The target is a DUF1311 domain-containing protein from Bradyrhizobium australiense.

Target sequence: MNRLYGKIVAKLKQTEDPDHDIEERKELLKRLVTSERAWIAYREAECSHASAAMLGGSGQGTMLAQCRLSMRADRVNNLFRFYKIRFPDIAKE

Starting nanobody, numbered sequentially like the target: QVKLEESGGGSVQTGGSLRLTCAASGRTDSAVAMGWFRQAPGKEREFVSGILVLNGGTGYADSVKGRFTISRDNAKNTVDLQMNSLKPEDTAIYYCAAIGPSSGGSPAGFAAYWGQGTQVTVSS

Predicted starting complex, target first:
Amino acid sequence: MNRLYGKIVAKLKQTEDPDHDIEERKELLKRLVTSERAWIAYREAECSHASAAMLGGSGQGTMLAQCRLSMRADRVNNLFRFYKIRFPDIAKE
Amino acid sequence: QVKLEESGGGSVQTGGSLRLTCAASGRTDSAVAMGWFRQAPGKEREFVSGILVLNGGTGYADSVKGRFTISRDNAKNTVDLQMNSLKPEDTAIYYCAAIGPSSGGSPAGFAAYWGQGTQVTVSS
Repeated sequence: MNRLYGKIVAKLKQTEDPDHDIEERKELLKRLVTSERAWIAYREAECSHASAAMLGGSGQGTMLAQCRLSMRADRVNNLFRFYKIRFPDIAKE
Repeated sequence: QVKLEESGGGSVQTGGSLRLTCAASGRTDSAVAMGWFRQAPGKEREFVSGILVLNGGTGYADSVKGRFTISRDNAKNTVDLQMNSLKPEDTAIYYCAAIGPSSGGSPAGFAAYWGQGTQVTVSS
């Protein structure tokens, strides 16, 4: 799946960014990776919790999938809003 | 608020291909993801494939990876599912879904909209 997170990581790894020094980009990248890991763990816990509301009924698998899609879409939108100013070319997607 | 209409279903022999289309109308700007689910007789509805509206990121159930491809046309407000190398196990009613954001801070606060489904039958 995507693509925006990977593009941001690639941009932060570039050594020739005239707007930011390399040490700022390394620290931002480190914190982004930490944030993404925590967010994935949170998504899995919350979607598992939401699917449990369907316990004993049909639809647990459906709720899990819908929750994962909705939360991933929200995360992508939030990362886009945060990084579009720094990296305007990712706004084209 | 979002109306979804599936098309492209039908019957095909094992190894064949079909292309499903989901046309979205109404408040389409409220969806953050779209996708396909399917339900075989006597089974629960299961996820097949999904696509994110903003960046086109895709996901697939393990059972269809490498055979099915989801794509989206922003100009037409459509989402397609190209199904290749079809097997009898793919026989099901296929439902298009549109998924809203997780608003209000609740993990289950998203809206979900469904089409009426289109039958896909794969004969041996």

Every structure here is a prediction, and every effect on binding is a computed judgment of the modelled interface, with nothing measured.

We begin with V32→T, in the nanobody's CDR1, and the predicted effect is neutral. Threonine keeps valine's branched shape and trades a methyl group for a hydroxyl. Neither version settles into a reliable position on the target, so there are no contacts to interpret. The starting design remains the running best.

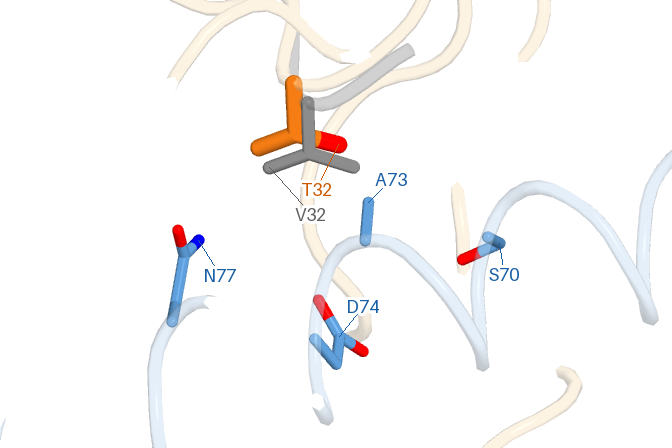
V32→T near target S70, A73, D74 and N77, with the old side chain in gray, the new one in orange and target residues in blue. Only one of the repeated predictions is pictured each time, with dashes for its possible hydrogen bonds; some don't hold up in repeat predictions, and the text doesn't count them.

The next variant combines A33→I in CDR1 with P101→G in CDR3, and it is disfavored by the calculation. One mutation adds bulk, while the other frees a backbone that proline held stiff. Either could unsettle a loop, but the placement is uncertain both before and after, and we cannot tell which is responsible. Both are dropped.

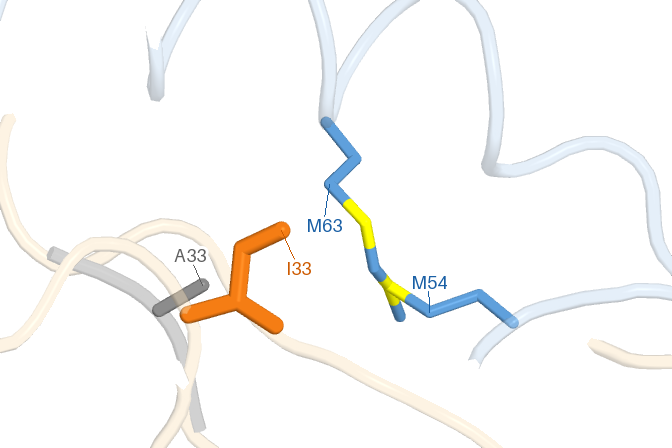
A33→I with target M54 and M63, the old binder laid onto the new pose.

Now take L52→I, in CDR2. The predicted effect is positive. Where the leucine version had no dependable pose, the nanobody now has one, with I52 lying against R72, A73 and V76 on a target helix. Alanine, valine and the aliphatic stretch of arginine make a suitable surface for a hydrophobic side chain. Since leucine and isoleucine are isomers, the advantage presumably comes from shape, with isoleucine branching closer to the backbone. This becomes the running best.

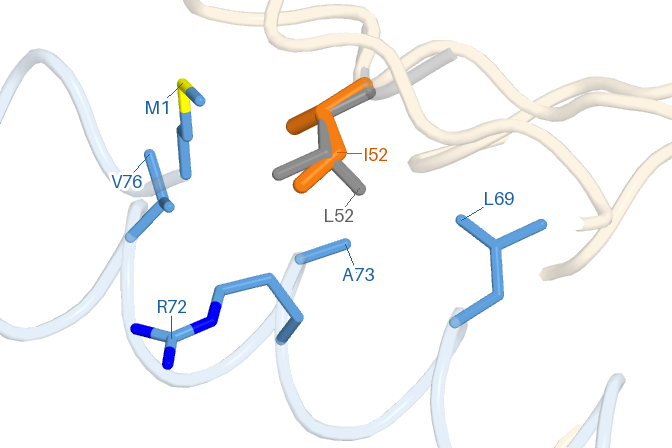
L52→I with target L69, R72, A73 and V76.

N55→Q lengthens a CDR2 amide side chain by one carbon, and the calculation is indifferent to it. Glutamine rests on target V76 just as asparagine did, and its extra reach finds no hydrogen-bond partner. Elsewhere, the nanobody's framework residues F37 and W114 lose touch with target Q66. The running best keeps N55.

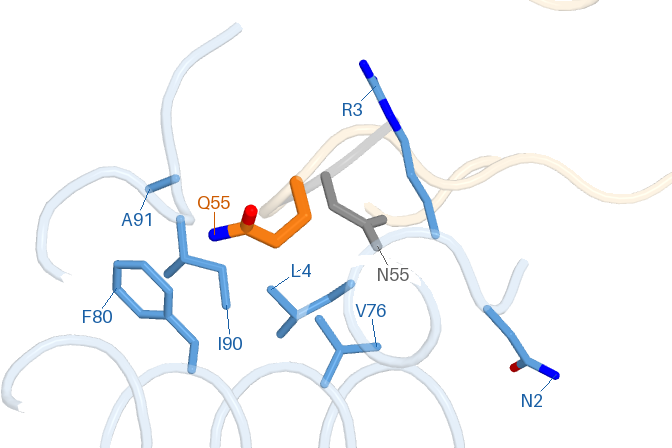
N55→Q with target R3, L4, V76, F80 and A91.

For G50→D in CDR2 together with F110→N in CDR3, the predicted effect is negative. In the running best, G50 only grazes target L69, while the ring of F110 lies across target M63, Q66, C67 and S70. With both mutations, the pose is no longer reliable. A small amide is probably a poor substitute for that broad aromatic contact, and a carboxylate may be unwelcome beside a leucine. This variant cannot separate the two costs, and we keep neither mutation.

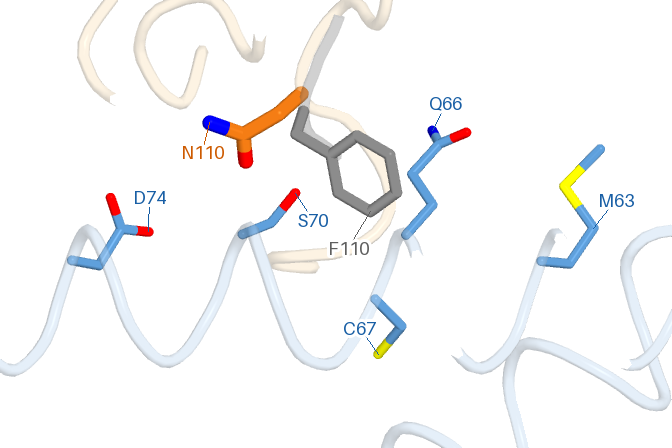
F110→N with target M63, Q66, C67, S70 and D74.

G50→Y, made alone, is disfavored by the calculation. A large ring replaces the glycine that skimmed target L69, and the complex again loses its well-defined arrangement. The likely reading is that there is little room here for a side chain, which would also fit the aspartate result. Glycine stays.

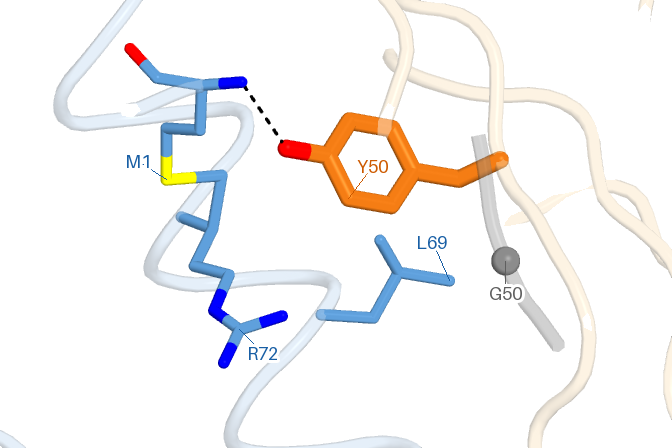
G50→Y with target M1, L69 and R72.

Next, V32→T in CDR1 is paired with V53→S in CDR2, and the predicted effect is neutral. V32 sat against target A73, whereas threonine only brushes A73, D74 and N77. Position 53 makes no consistent contact as either valine or serine. A salt bridge appears between the nanobody's R72 and the target's E93, yet the variant as a whole is no further ahead. The running best is unchanged.

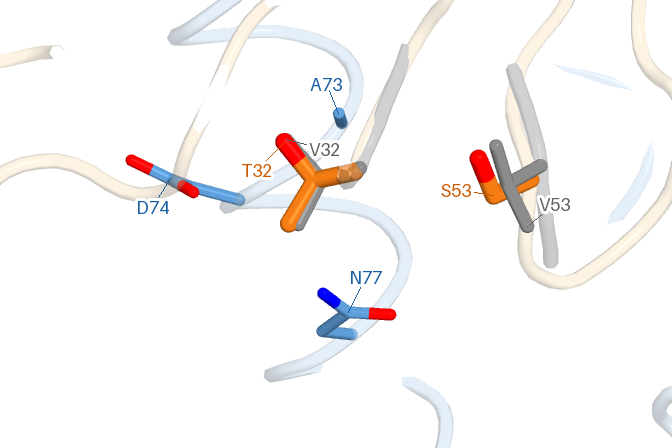
V32→T and V53→S, with target A73, D74 and N77.

Combining N55→Q in CDR2 with S102→N in CDR3 gives a variant that the calculation favors. Where N55 leaned on target V76, Q55 now hydrogen-bonds to target K7 and to the backbone of A91, and also packs against A91. Position 102 gives up serine's hydrogen bonds to target D74, leaving only a light touch on S70 and D74. Nearby in CDR3, P107 gains contact with target A50 and A108 with target M63, while the nanobody's F37 and W114 leave target Q66.

Recall that glutamine alone made no difference. Perhaps N102 lets the nanobody settle so that the longer amide reaches its partners, but we have not seen N102 alone, so the credit belongs to the pair. Both enter the running best.

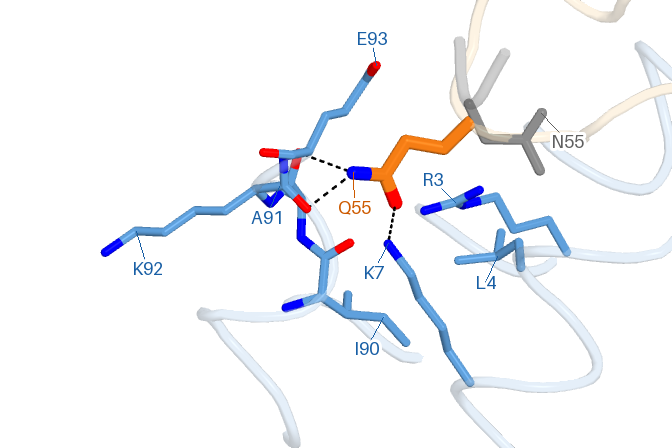
N55→Q with target L4, K7, I90, A91 and E93.

I51→F in CDR2 with I99→P in CDR3 has a negative predicted effect. I51 had no steady contact, and phenylalanine barely reaches target L69. I99 was packed against target Q66 and S70, and proline does not hold that contact. The whole pose shifts: the nanobody's A33 leaves target L69, its F37 moves from target T62 and A65 to Q66, and its F47 meets T62 and Q66. Lost packing or a constrained backbone at 99 could explain this, as could crowding at 51. Both isoleucines are retained.

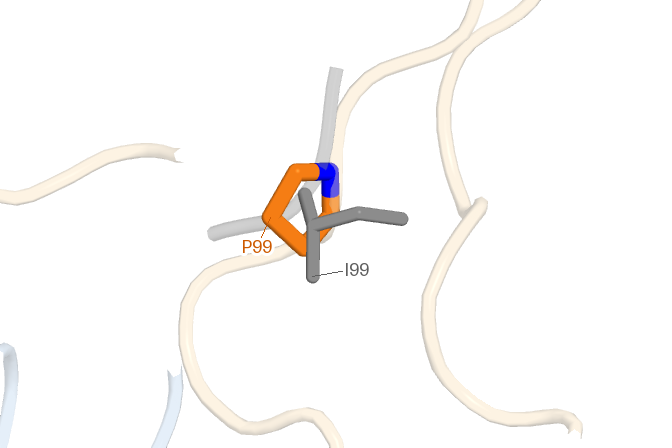
I99→P, the old binder laid onto the new pose, with no target residue close enough to be drawn.

With G56→L, in CDR2, the predicted effect is negative. Glycine lightly touched target R3, but leucine finds no stable partner, and the neighboring nanobody residue L54 comes away from target V76. The added side chain may be reshaping the loop while offering the target nothing in return. We keep G56.

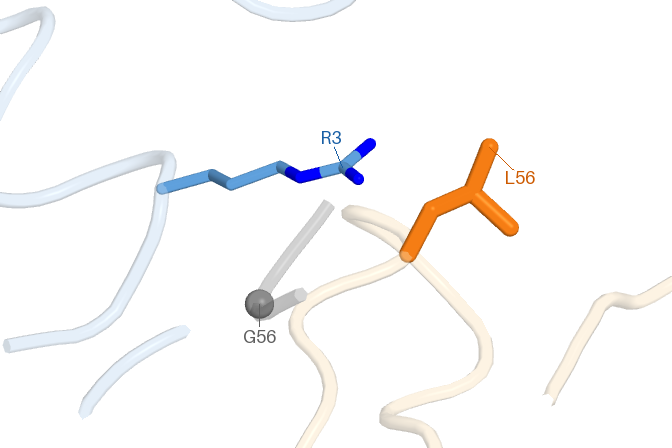
G56→L with target R3, the old binder laid onto the new pose.

I52→L and Q55→N restore the starting CDR2 while leaving N102 in place, and the calculation disfavors the combination. Leucine still meets target R72 and A73 but misses V76. Asparagine falls back onto V76, without the hydrogen bonds to target K7 and A91. We cannot divide the loss between them, but it suggests that N102 does not carry the earlier gains by itself. I52 and Q55 stay.

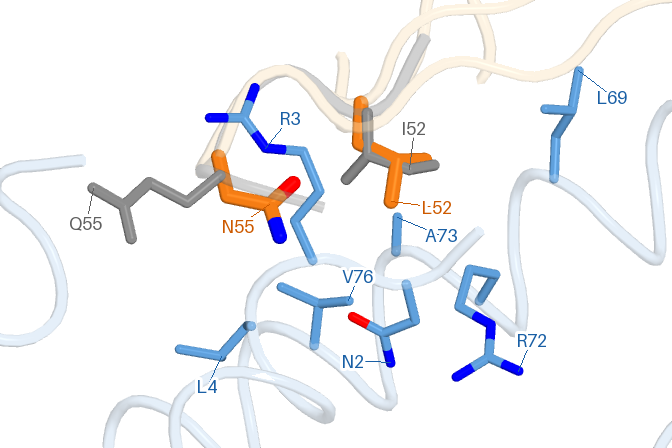
Q55→N and I52→L, with target L4, L69, R72, A73 and V76.

G56→A adds just a methyl group to CDR2, and it is disfavored by the calculation. Alanine grazes target R3 much as glycine did, so the contacts do not explain the result. One possibility, which also fits leucine, is that the loop needs backbone angles that only glycine adopts easily. The running best stands.

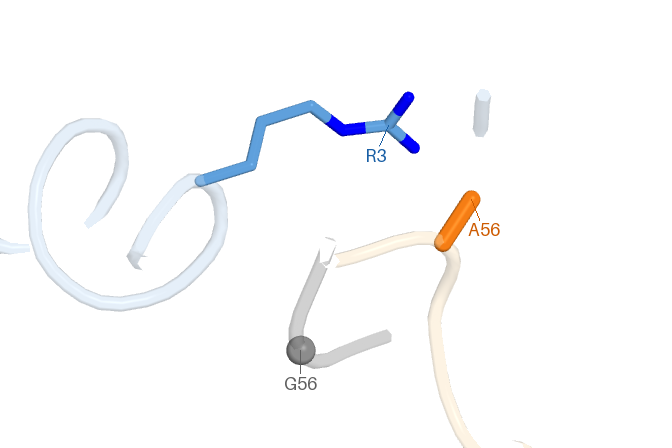
G56→A with target R3, the old binder laid onto the new pose.

Now consider Q55→I in CDR2 with N102→P in CDR3. The predicted effect is neutral. Isoleucine cannot make glutamine's hydrogen bonds to target K7 and A91, and instead packs on target L4 and V76. Proline fits against target S70, M71 and D74, where asparagine made only glancing contact. The nanobody's F37 and W114 regain target Q66, and its L54 loses V76. New packing seems to offset the lost polar contacts, at least for this pair. With no net gain, Q55 and N102 remain.

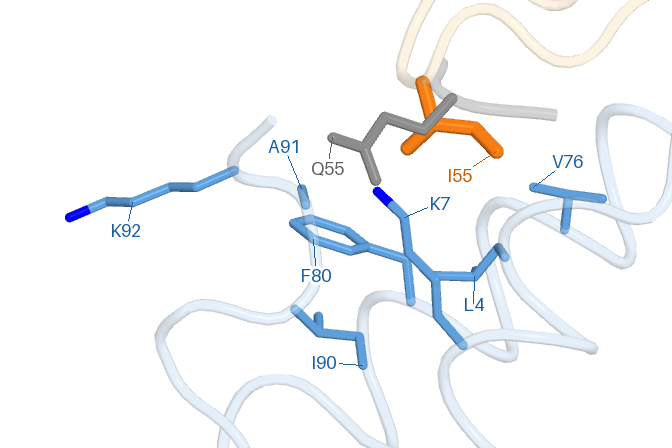
Q55→I with target L4, K7, V76, F80 and A91.

The calculation disfavors T58→H, in CDR2. T58 formed a backbone-to-backbone hydrogen bond with target M1, and histidine makes no lasting contact. The nanobody's L54 also loses target V76 and F80, although the backbone of its N102 gains a hydrogen bond to target S70. Histidine has the same backbone atoms as threonine, so the effect is probably indirect, with the larger side chain moving this stretch out of alignment. Threonine is kept.

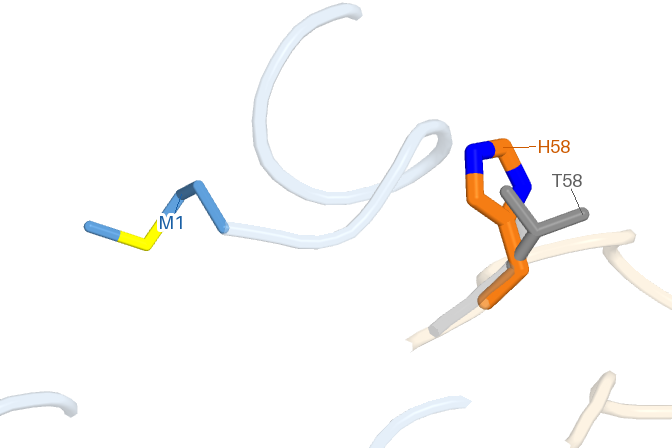
T58→H with target M1.

For G56→K, in CDR2, the predicted effect is negative. The faint contact with target R3 disappears, and the nanobody's L54 slips off target V76. Lysine might be repelled by that arginine, but charge cannot account for alanine and leucine. A need for glycine's small size or backbone freedom fits all three, and G56 stays.

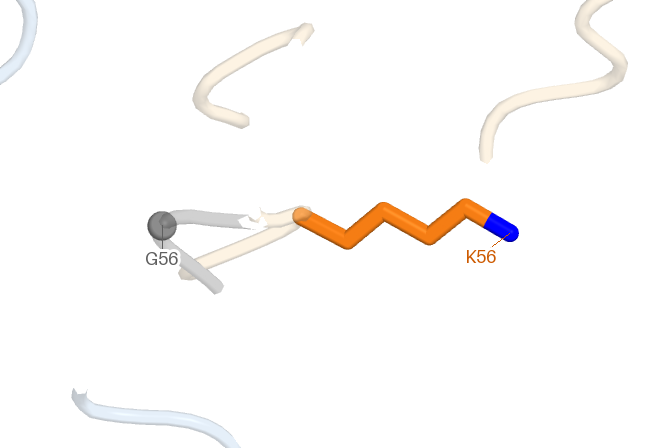
G56→K, the old binder laid onto the new pose, with no target residue close enough to be drawn.

L54→F, in CDR2, is strongly favored by the calculation. Leucine packed on target V76, N77 and F80. Phenylalanine keeps V76 and F80 and exchanges N77 for A91. The nanobody's I52 also adjusts, gaining target L69 and releasing V76, while its A33 leaves L69. The broad, flat ring plausibly covers this hydrophobic patch better, spanning the helix and the loop that carries A91. As the only mutation in the variant, it earns the credit, and it joins the running best.

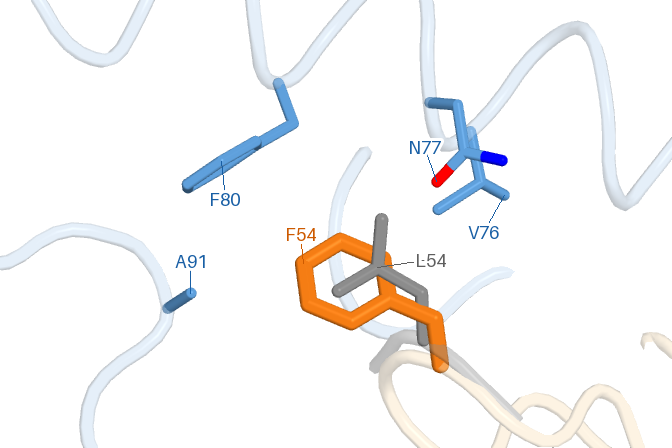
L54→F with target V76, N77, F80 and A91.

That is the best design overall, carrying L52→I, L54→F, N55→Q and S102→N. The calculation favors it over the start by a large margin, though confidence in its predicted interface is only moderate.

Final sequence: QVKLEESGGGSVQTGGSLRLTCAASGRTDSAVAMGWFRQAPGKEREFVSGIIVFQGGTGYADSVKGRFTISRDNAKNTVDLQMNSLKPEDTAIYYCAAIGPNSGGSPAGFAAYWGQGTQVTVSS

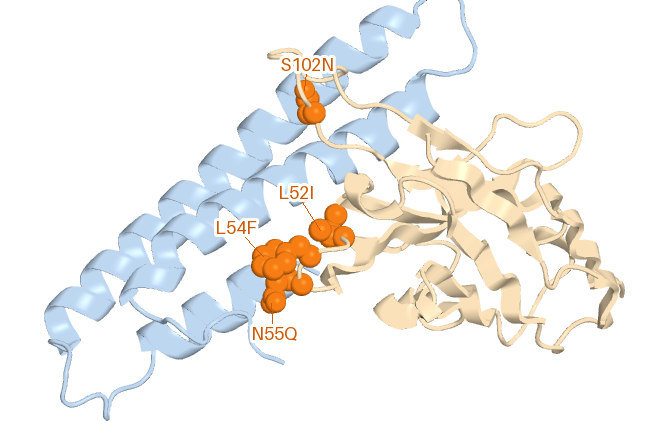
The whole final complex, with the target in pale blue, the binder in pale orange and the side chains that differ from the start as orange spheres.

So what does this target want from a binder? The predictions favor a CDR2 with well-shaped hydrophobic side chains: isoleucine at 52 against target L69, R72 and A73, and above all phenylalanine at 54 against target V76, F80 and A91. At 55 they favor glutamine, in company with N102, reaching target K7 and the A91 backbone, although isoleucine at 55 with proline at 102 does about as well. They also favor keeping T58, whose backbone pairs with target M1.

The rest of the modelled interface is mainly packing. In CDR3, I99 and F110 cover the target helix around Q66 and S70, A108 meets target M63, and P107 meets target E46 and A50. Framework F37, F47 and W114 lie around target T62 and A65. These hydrophobic residues look worth preserving, although none was changed on its own.

The predictions argue against adding a side chain at binder positions 50 and 56, against histidine at 58, and, less certainly, against asparagine at 110 or proline at 99. They favor enlarging a side chain where a hydrophobic patch of the target can receive it, and leaving those CDR2 glycines alone.